# Reshaping a Two-Helix Contact Surface on an HPr Phosphocarrier Protein

The target was an HPr family phosphocarrier protein from Acetobacteraceae. HPr proteins pass phosphate along in bacterial sugar-uptake systems. The binder was a 90-residue minibinder.

Target sequence: MSQDLFVRELRIVNRLGLHARAAAKLVTTAEGYEAETTVERAGNVVSALSIMGLMMLGAGEGETILVRSHGQQAREALEAVVALISDGFGERD

Starting binder sequence: SLEELYSDIDKILEDIEYFMNKIFKHIDKRQAAYYFKYVKKALEDLLEELKEDDDGYSEEKKKYIKRLKTKIDRIDETMEEKGFGEILDN

Computed backbone of the complex, before any changes:
Amino acid sequence: MSQDLFVRELRIVNRLGLHARAAAKLVTTAEGYEAETTVERAGNVVSALSIMGLMMLGAGEGETILVRSHGQQAREALEAVVALISDGFGERD
Amino acid sequence: SLEELYSDIDKILEDIEYFMNKIFKHIDKRQAAYYFKYVKKALEDLLEELKEDDDGYSEEKKKYIKRLKTKIDRIDETMEEKGFGEILDN
């Protein structure tokens, strides 16, 4: 009955932040799950399926974002997105 | 990898096409001008990455370079027609 919502607060670790390619990778990851995932920064909430929305959040290195997932694979989706962000989208070095 | 770069470009171009076809004429002009500025920069950066990567198939690479250049040109034309350069300067 309850809609399980999984939430994680994260800090951006890659130098370029949530730029175009990072956003594309996030979309690719999120769309692989049966879940609705959103990203929030400074009160602005965008879908994890919108590259332009994600880029326009302006999430730079060291900034905090909130990631939320709900749906049938919400836990898996959140864990995958968290792993991607925590790994700096593969760009940290 | 070059395959990842192509996949990223495909998704980015698709998102931009949706924005240009469905969204930008229905939002505030200043907001639209900022979107076009960010989009153009992103495409220019992708174009530079493609030119620096010599590992991969040159025929497919030429296709992506042309797609990026064509989109940048259309963005420039739209920005000029709508006066977005002046909006961003003010």
């Amino acid at each position: 009955m309850s809609q399980d919502l999984f939430v994680r607060e994260l800090r951006i670790v890659n130098r370029l932040g949530l730029h175009a390619r990072a956003a594309a990778k996030l979309v690719t990851t999120a769309e692989g799950y049966e879940a609705e995932t959103t990203v929030e920064r400074a009160g602005n909430v965008v879908s994890a399926l919108s590259i332009m929305g994600l880029m326009m959040l302006g999430a730079g290195e060291g900034e905090t974002i909130l990631v939320r997932s709900h749906g049938q694979q919400a836990r898996e989706a959140l864990e995958a997105v968290v792993a991607l962000i925590s790994d700096g989208f593969g760009e940290r070095d | 990898s070059l395959e990842e770069l192509y996949s990223d470009i495909d998704k980015i171009l698709e998102d931009i096409e949706y924005f240009m076809n469905k969204i930008f004429k229905h939002i505030d002009k200043r907001q639209a001008a900022y979107y076009f500025k960010y989009v153009k920069k992103a495409l220019e950066d992708l174009l530079e990455e493609l030119k620096e990567d010599d590992d991969g198939y040159s025929e497919e690479k030429k296709k992506y370079i042309k797609r990026l250049k064509t989109k940048i040109d259309r963005i420039d034309e739209t920005m000029e027609e709508k006066g977005f350069g002046e909006i961003l300067d003010n």

Every structure and every binding effect below was computed, not measured, and any of them could be mistaken.

The modelled site on the target had two characters. One part was charged: R21 and K25 carried positive charge, E31 carried negative charge, and the small residues A20 and A24 lay among them. The other part was nonpolar and rich in methionine: I51, M52, M55 and M56.

The binder met this surface with two helices. On helix 1, D8 formed salt bridges with the target's R21 and K25, and K11 formed one with E31. L5 rested against R21, I12 sat against A20, A24 and I51, and F19 covered M52. D15 touched I51, and its side chain hydrogen-bonded to the backbone of M52. On helix 2, Y35 and Y38 covered the methionines, L46 lay against R21, and E49 paired with R21 through a salt bridge.

Each variant below was built on the working design, meaning the best design so far, and compared with it.

## I12V

This replacement trimmed a helix 1 isoleucine to valine, and it was predicted to be neutral. I12 had touched the target's A20, A24 and I51, while V12 kept only I51. Elsewhere, the D15 side chain hydrogen-bonded to the backbone of I51, and the binder's Y38 and A42 reached M55. Those new contacts may have offset the loss of the larger side chain. The working design stayed as it was.

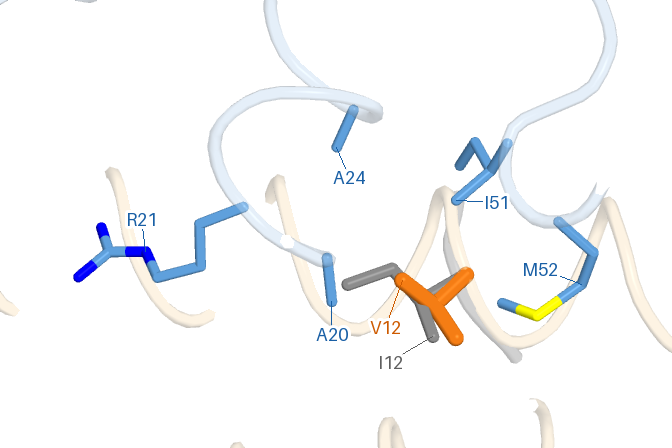
I12V in close-up, with the old side chain in gray, the new one in orange and the target's A20, R21, A24, I51 and M52 in blue. Each close-up shows one of several predicted models, with close polar atoms joined by dashes; some don't hold up in repeat predictions, and the text doesn't count them.

## D8I

Here the helix 1 aspartate that faced R21 and K25 became isoleucine. The change was computed to be strongly unfavorable. D8 had bridged both positive target residues, but the model could not place the I8 variant reliably, so its contacts cannot be read. The likely reason is charge: isoleucine has none to offer two positive partners. D8 was kept.

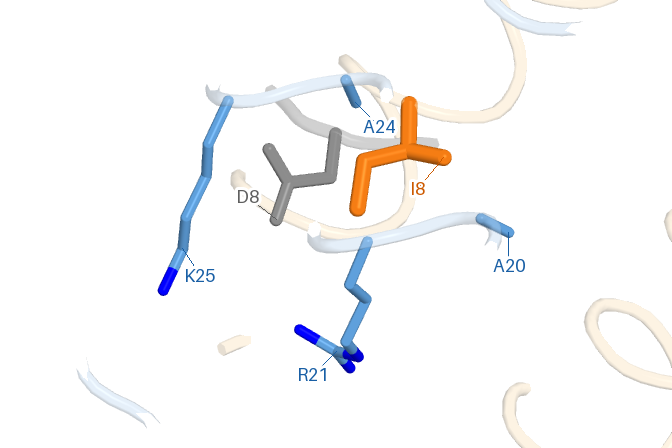
D8I beside the target's A20, R21, A24 and K25.

## V39F

On helix 2, a valine at the edge of the methionine patch was enlarged to phenylalanine. The replacement was predicted to be harmless but no help. V39 had made only slight contact with the target's M52, whereas F39 lay firmly against it. The contacts do not explain why this fuller coverage brought no predicted gain. Valine remained in the working design.

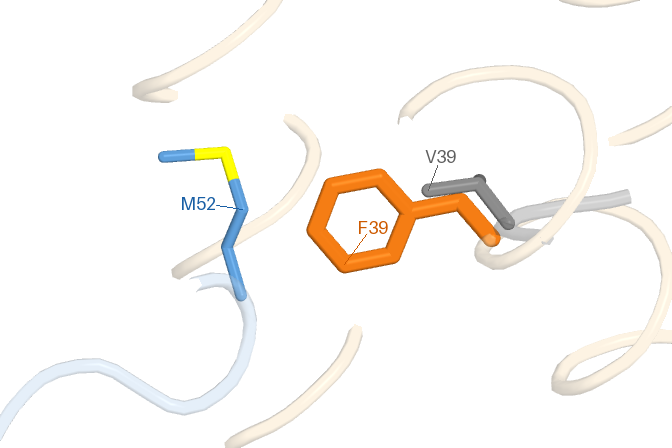
V39F at the target's M52.

## D8T and Y35V

Two replacements were made together: threonine for the helix 1 aspartate, and valine for a helix 2 tyrosine. The pair was predicted to be severely deleterious. D8 had held R21 and K25 through salt bridges, and Y35 had covered M52 and M56, but the variant had no dependable modelled placement. Losing the negative charge at position 8 probably contributed, as D8I would suggest. The share due to Y35V cannot be separated. Neither edit was carried forward.

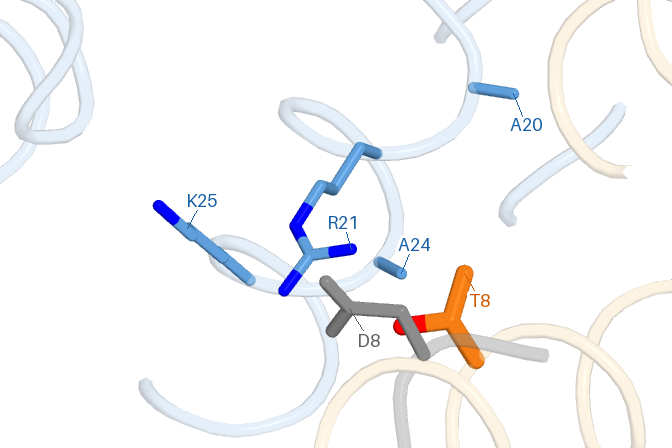
D8T, one of the two replacements, near the target's A20, R21, A24 and K25.

## I12Q and Y38K

This variant put glutamine at position 12 on helix 1 and lysine at position 38 on helix 2. The modelled interaction became far weaker. I12 had rested on A20, A24 and I51, and Y38 on M56, yet no reliable arrangement emerged for the new pair. Both edits placed polar groups against largely nonpolar target surface, which may be why they fared badly. Which one did more harm is unknown, and the working design did not change.

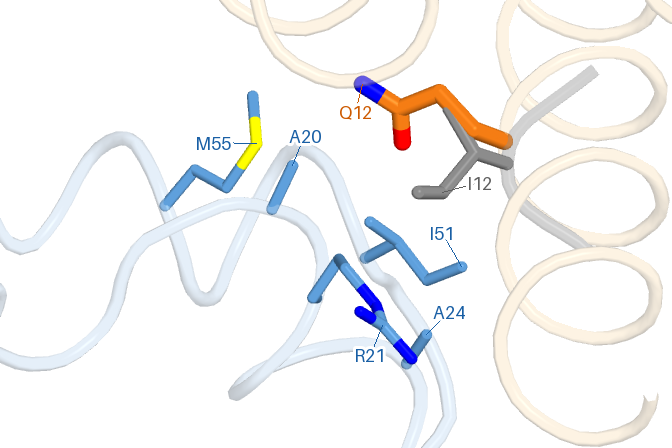
I12Q, with the variant laid onto the earlier design's pose, near the target's A20, R21, A24, I51 and M55.

## L46Q

A helix 2 leucine resting on R21 was exchanged for glutamine, a replacement predicted to be highly damaging. L46 had offered the target's R21 a nonpolar surface. With Q46, the model no longer settled on a trustworthy complex. Glutamine's polarity is the plausible cause, since it is similar to leucine in size but much less nonpolar. Leucine stayed.

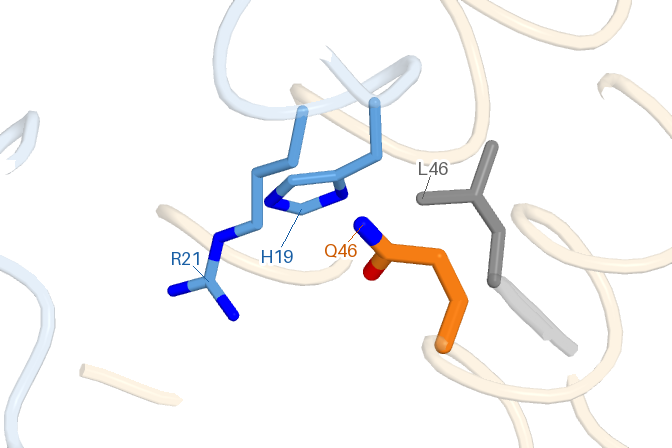
L46Q near the target's H19 and R21.

## E49A

Also on helix 2, the glutamate paired with R21 was cut back to alanine. This was computed to be very unfavorable. E49 had formed a salt bridge with the target's R21, which alanine cannot do, and the variant's placement was too uncertain to interpret. The missing negative charge is the simplest explanation. E49 was retained.

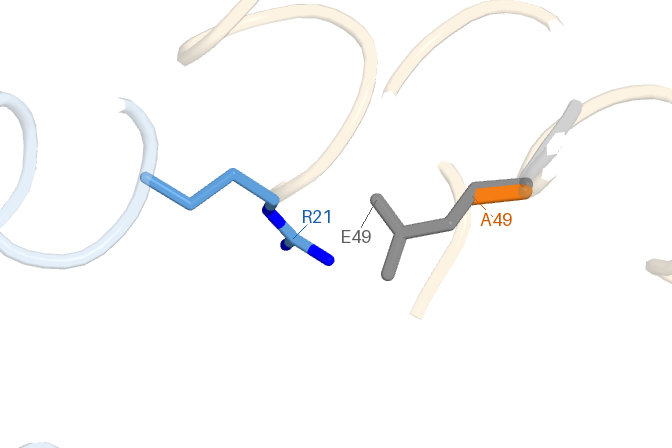
E49A at the target's R21, with the variant laid onto the earlier design's pose.

## E4R

Near the start of helix 1, a glutamate became arginine, reversing its charge. The effect was predicted to be harmful, though less so than the changes at D8. E4 had only grazed the target's R21 and K25, and R4 only grazed R21. Meanwhile, D8 lost its salt bridge with K25, while the binder's A42 gained contact with M55. A positive side chain beside two positive target residues probably caused repulsion. The working design kept E4.

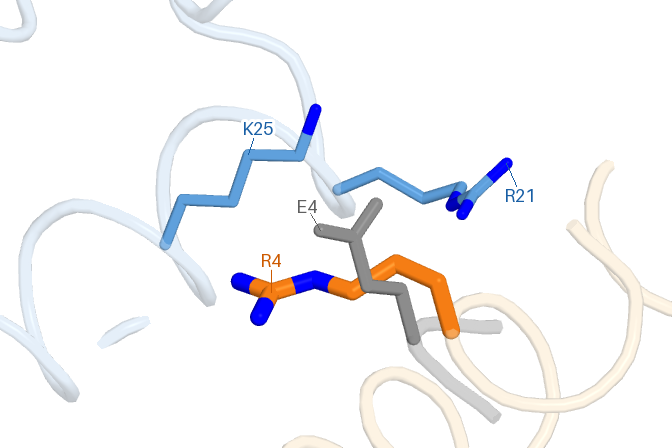
E4R beside the target's R21 and K25.

## L46K

Position 46 was tried again, this time with lysine in place of leucine. The modelled interaction weakened greatly. L46 had lain against R21, but K46 held no lasting contact with the target, and the whole binder adopted a different pose. Like glutamine, lysine is polar where leucine is not, and it also adds positive charge near R21. Leucine stayed once more.

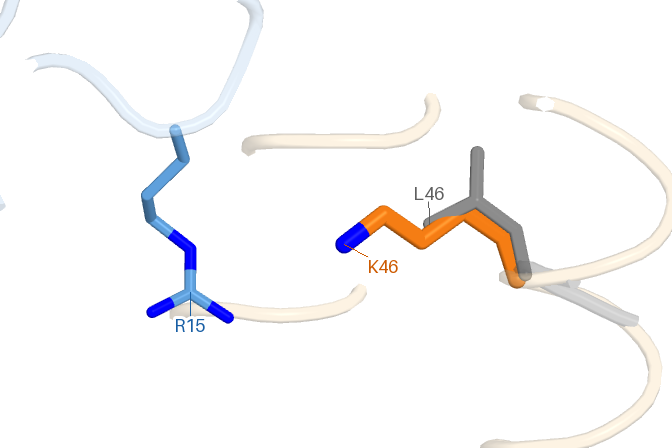
L46K, with the old binder laid onto the new pose, and the target's R15.

## D8N

Asparagine took the place of the helix 1 aspartate, and the replacement was predicted to be profoundly deleterious. The two side chains are nearly the same size, but asparagine is neutral and cannot form the salt bridges D8 had made with R21 and K25. No dependable pose was found for N8. Because size barely changed, this variant points to charge as what mattered at position 8. Aspartate remained.

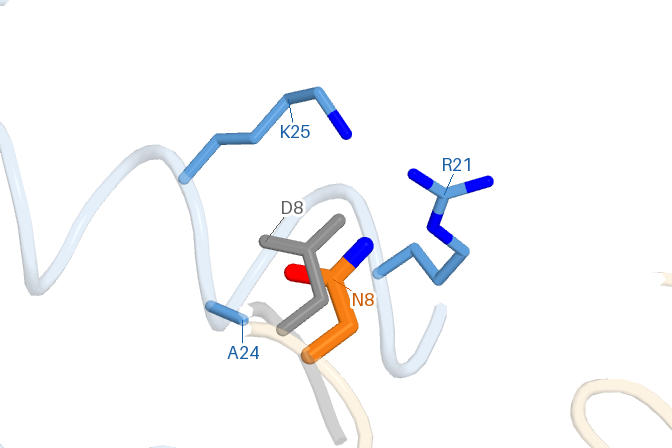
D8N near the target's R21, A24 and K25, with the variant laid onto the earlier design's pose.

## I16R

A helix 1 isoleucine at the margin of the methionine patch was replaced by arginine. This was computed to be extremely unfavorable. I16 had touched the target's M52 only lightly, and the model gave no convincing placement for R16. A long, charged side chain probably suited neither the space nor the nonpolar neighbor. I16 was kept.

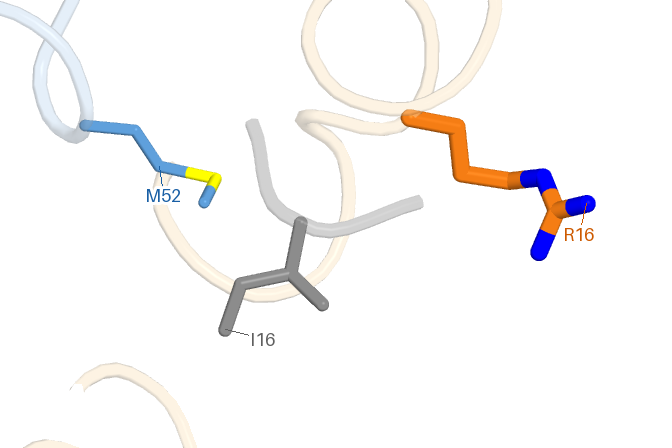
I16R at the target's M52, with the variant laid onto the earlier design's pose.

## D15A

In the middle of helix 1, alanine replaced an aspartate, and the change was predicted to be beneficial. D15 had touched I51 and hydrogen-bonded through its side chain to the backbone of M52. A15 gave up that bond but kept the contact with I51, and the binder's Y38 now reached M55 as well as M56. A charged group beside nonpolar I51 may have cost more than its hydrogen bond returned. D15A joined the working design, and later variants were built on it.

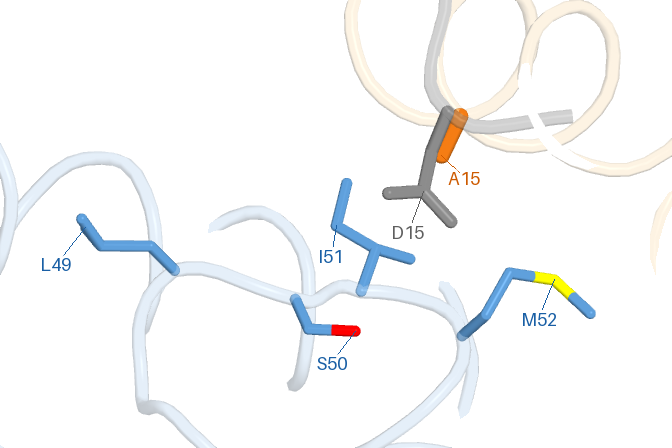
D15A near the target's L49, S50, I51 and M52.

## I16T and F19L

Two helix 1 residues near M52 were changed at once, isoleucine to threonine and phenylalanine to leucine. The combination was predicted to be damaging. T16 brushed the target's M52 much as I16 had, but L19 lost the steady contact that F19 had made there. The loss of the broad aromatic ring is a plausible reason, though the two edits were not tested apart. Both original residues stayed.

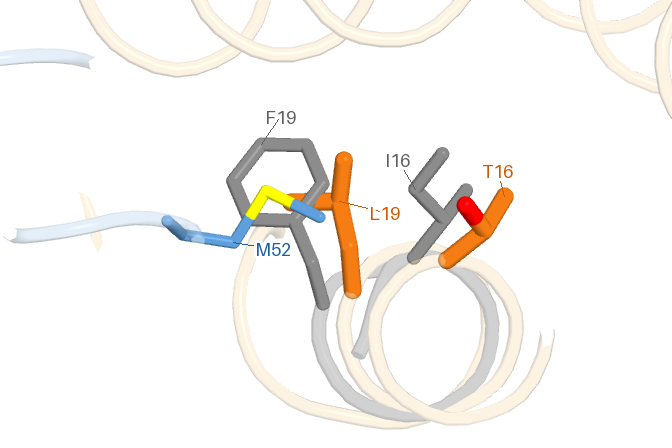
I16T and F19L at the target's M52.

## E4Q and F19H

This variant neutralized the glutamate at position 4 and put histidine at position 19, both on helix 1. It was computed to be strongly unfavorable. Q4 still only skimmed R21, and H19 still covered M52. The losses lay elsewhere: D8 no longer bridged K25, and Y38 no longer touched M55. Histidine is more polar than phenylalanine, which may suit M52 less well, but the harm cannot be assigned to either edit. The working design was unchanged.

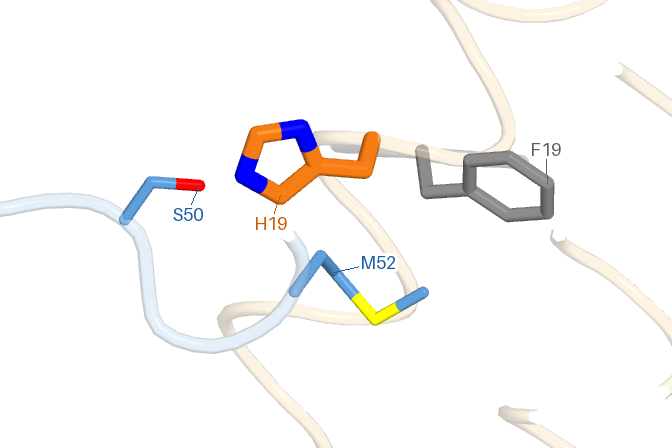
F19H, one of the two replacements, near the target's S50 and M52.

## F19Y and L46I

Tyrosine was placed at position 19 on helix 1, and isoleucine at position 46 on helix 2. Together they were predicted to be deleterious. Yet Y19 still lay against the target's M52, and I46 still lay against R21. The listed contacts therefore do not explain the result, nor do they show which replacement was responsible. Neither was adopted.

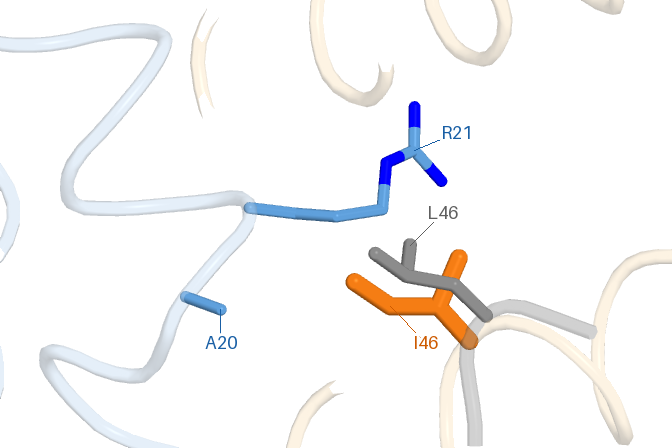
L46I, one of the two replacements, near the target's A20 and R21.

## Y35G and Y38T

Two helix 2 tyrosines over the methionine patch were reduced, one to glycine and the other to threonine. The pair was predicted to be advantageous. Y35 had covered M56, which G35 merely grazed along with M52, while T38 kept Y38's contacts with M55 and M56. The neighboring Y34 now rested on M56 and hydrogen-bonded through its side chain to that residue's backbone. Removing bulk may have let Y34 come closer, but the two edits were not separated. Both entered the working design.

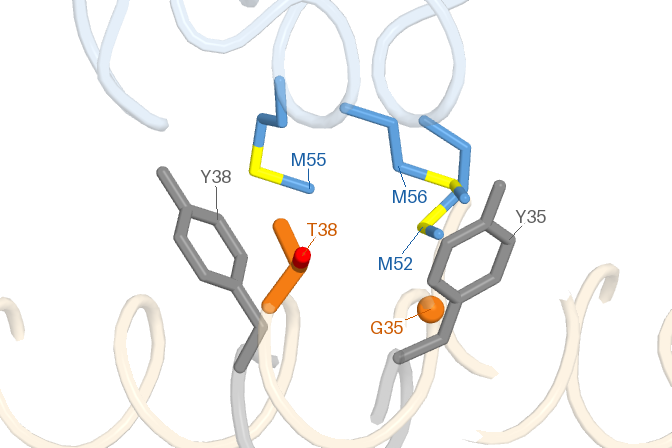
Y35G and Y38T around the target's M52, M55 and M56.

## The final design

The overall best design carried D15A, Y35G and Y38T, and its modelled interaction was much stronger than that of the start.

Final binder sequence: SLEELYSDIDKILEAIEYFMNKIFKHIDKRQAAYGFKTVKKALEDLLEELKEDDDGYSEEKKKYIKRLKTKIDRIDETMEEKGFGEILDN

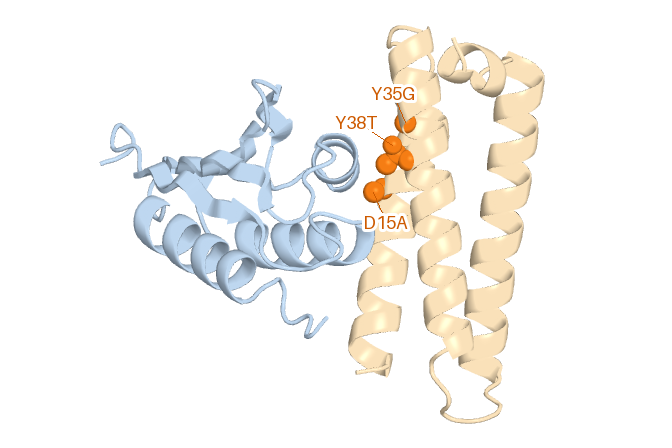
The whole final complex, with the target in pale blue, the binder in pale orange and the side chains that differ from the start as orange spheres.

## What this target wants from a binder

The predictions favored negative charge facing the target's R21 and K25. D8 was the clearest case: isoleucine and asparagine each failed badly there alone, and threonine failed alongside Y35V. E49 also needed its charge for R21. At E4, a positive side chain was harmful. K11 paired with E31 throughout but was never varied, so its importance is untested.

Nonpolar side chains were favored at positions 12 and 46. Valine was tolerated at 12, while glutamine there failed only in company with Y38K. At 46, both glutamine and lysine were strongly unfavorable. Isoleucine kept the contact with R21, but its own effect remains unknown because it was paired with F19Y.

Over the methionine patch, F19 was the best residue tried against M52, although leucine, histidine and tyrosine were each tested only with a second edit. Extra size at position 39 brought no gain, and arginine at 16 was very damaging. Alanine was preferred to aspartate at 15, so a hydrogen bond was not worth keeping at any price. Glycine at 35 with threonine at 38 was favorable as a pair, with Y34 taking up contact with M56.

The predictions therefore favor matching the positive residues with acids, keeping nonpolar contacts nonpolar, and leaving room around the methionines. They advise against positive charge near R21 and K25, and against charged side chains beside I51 and M52.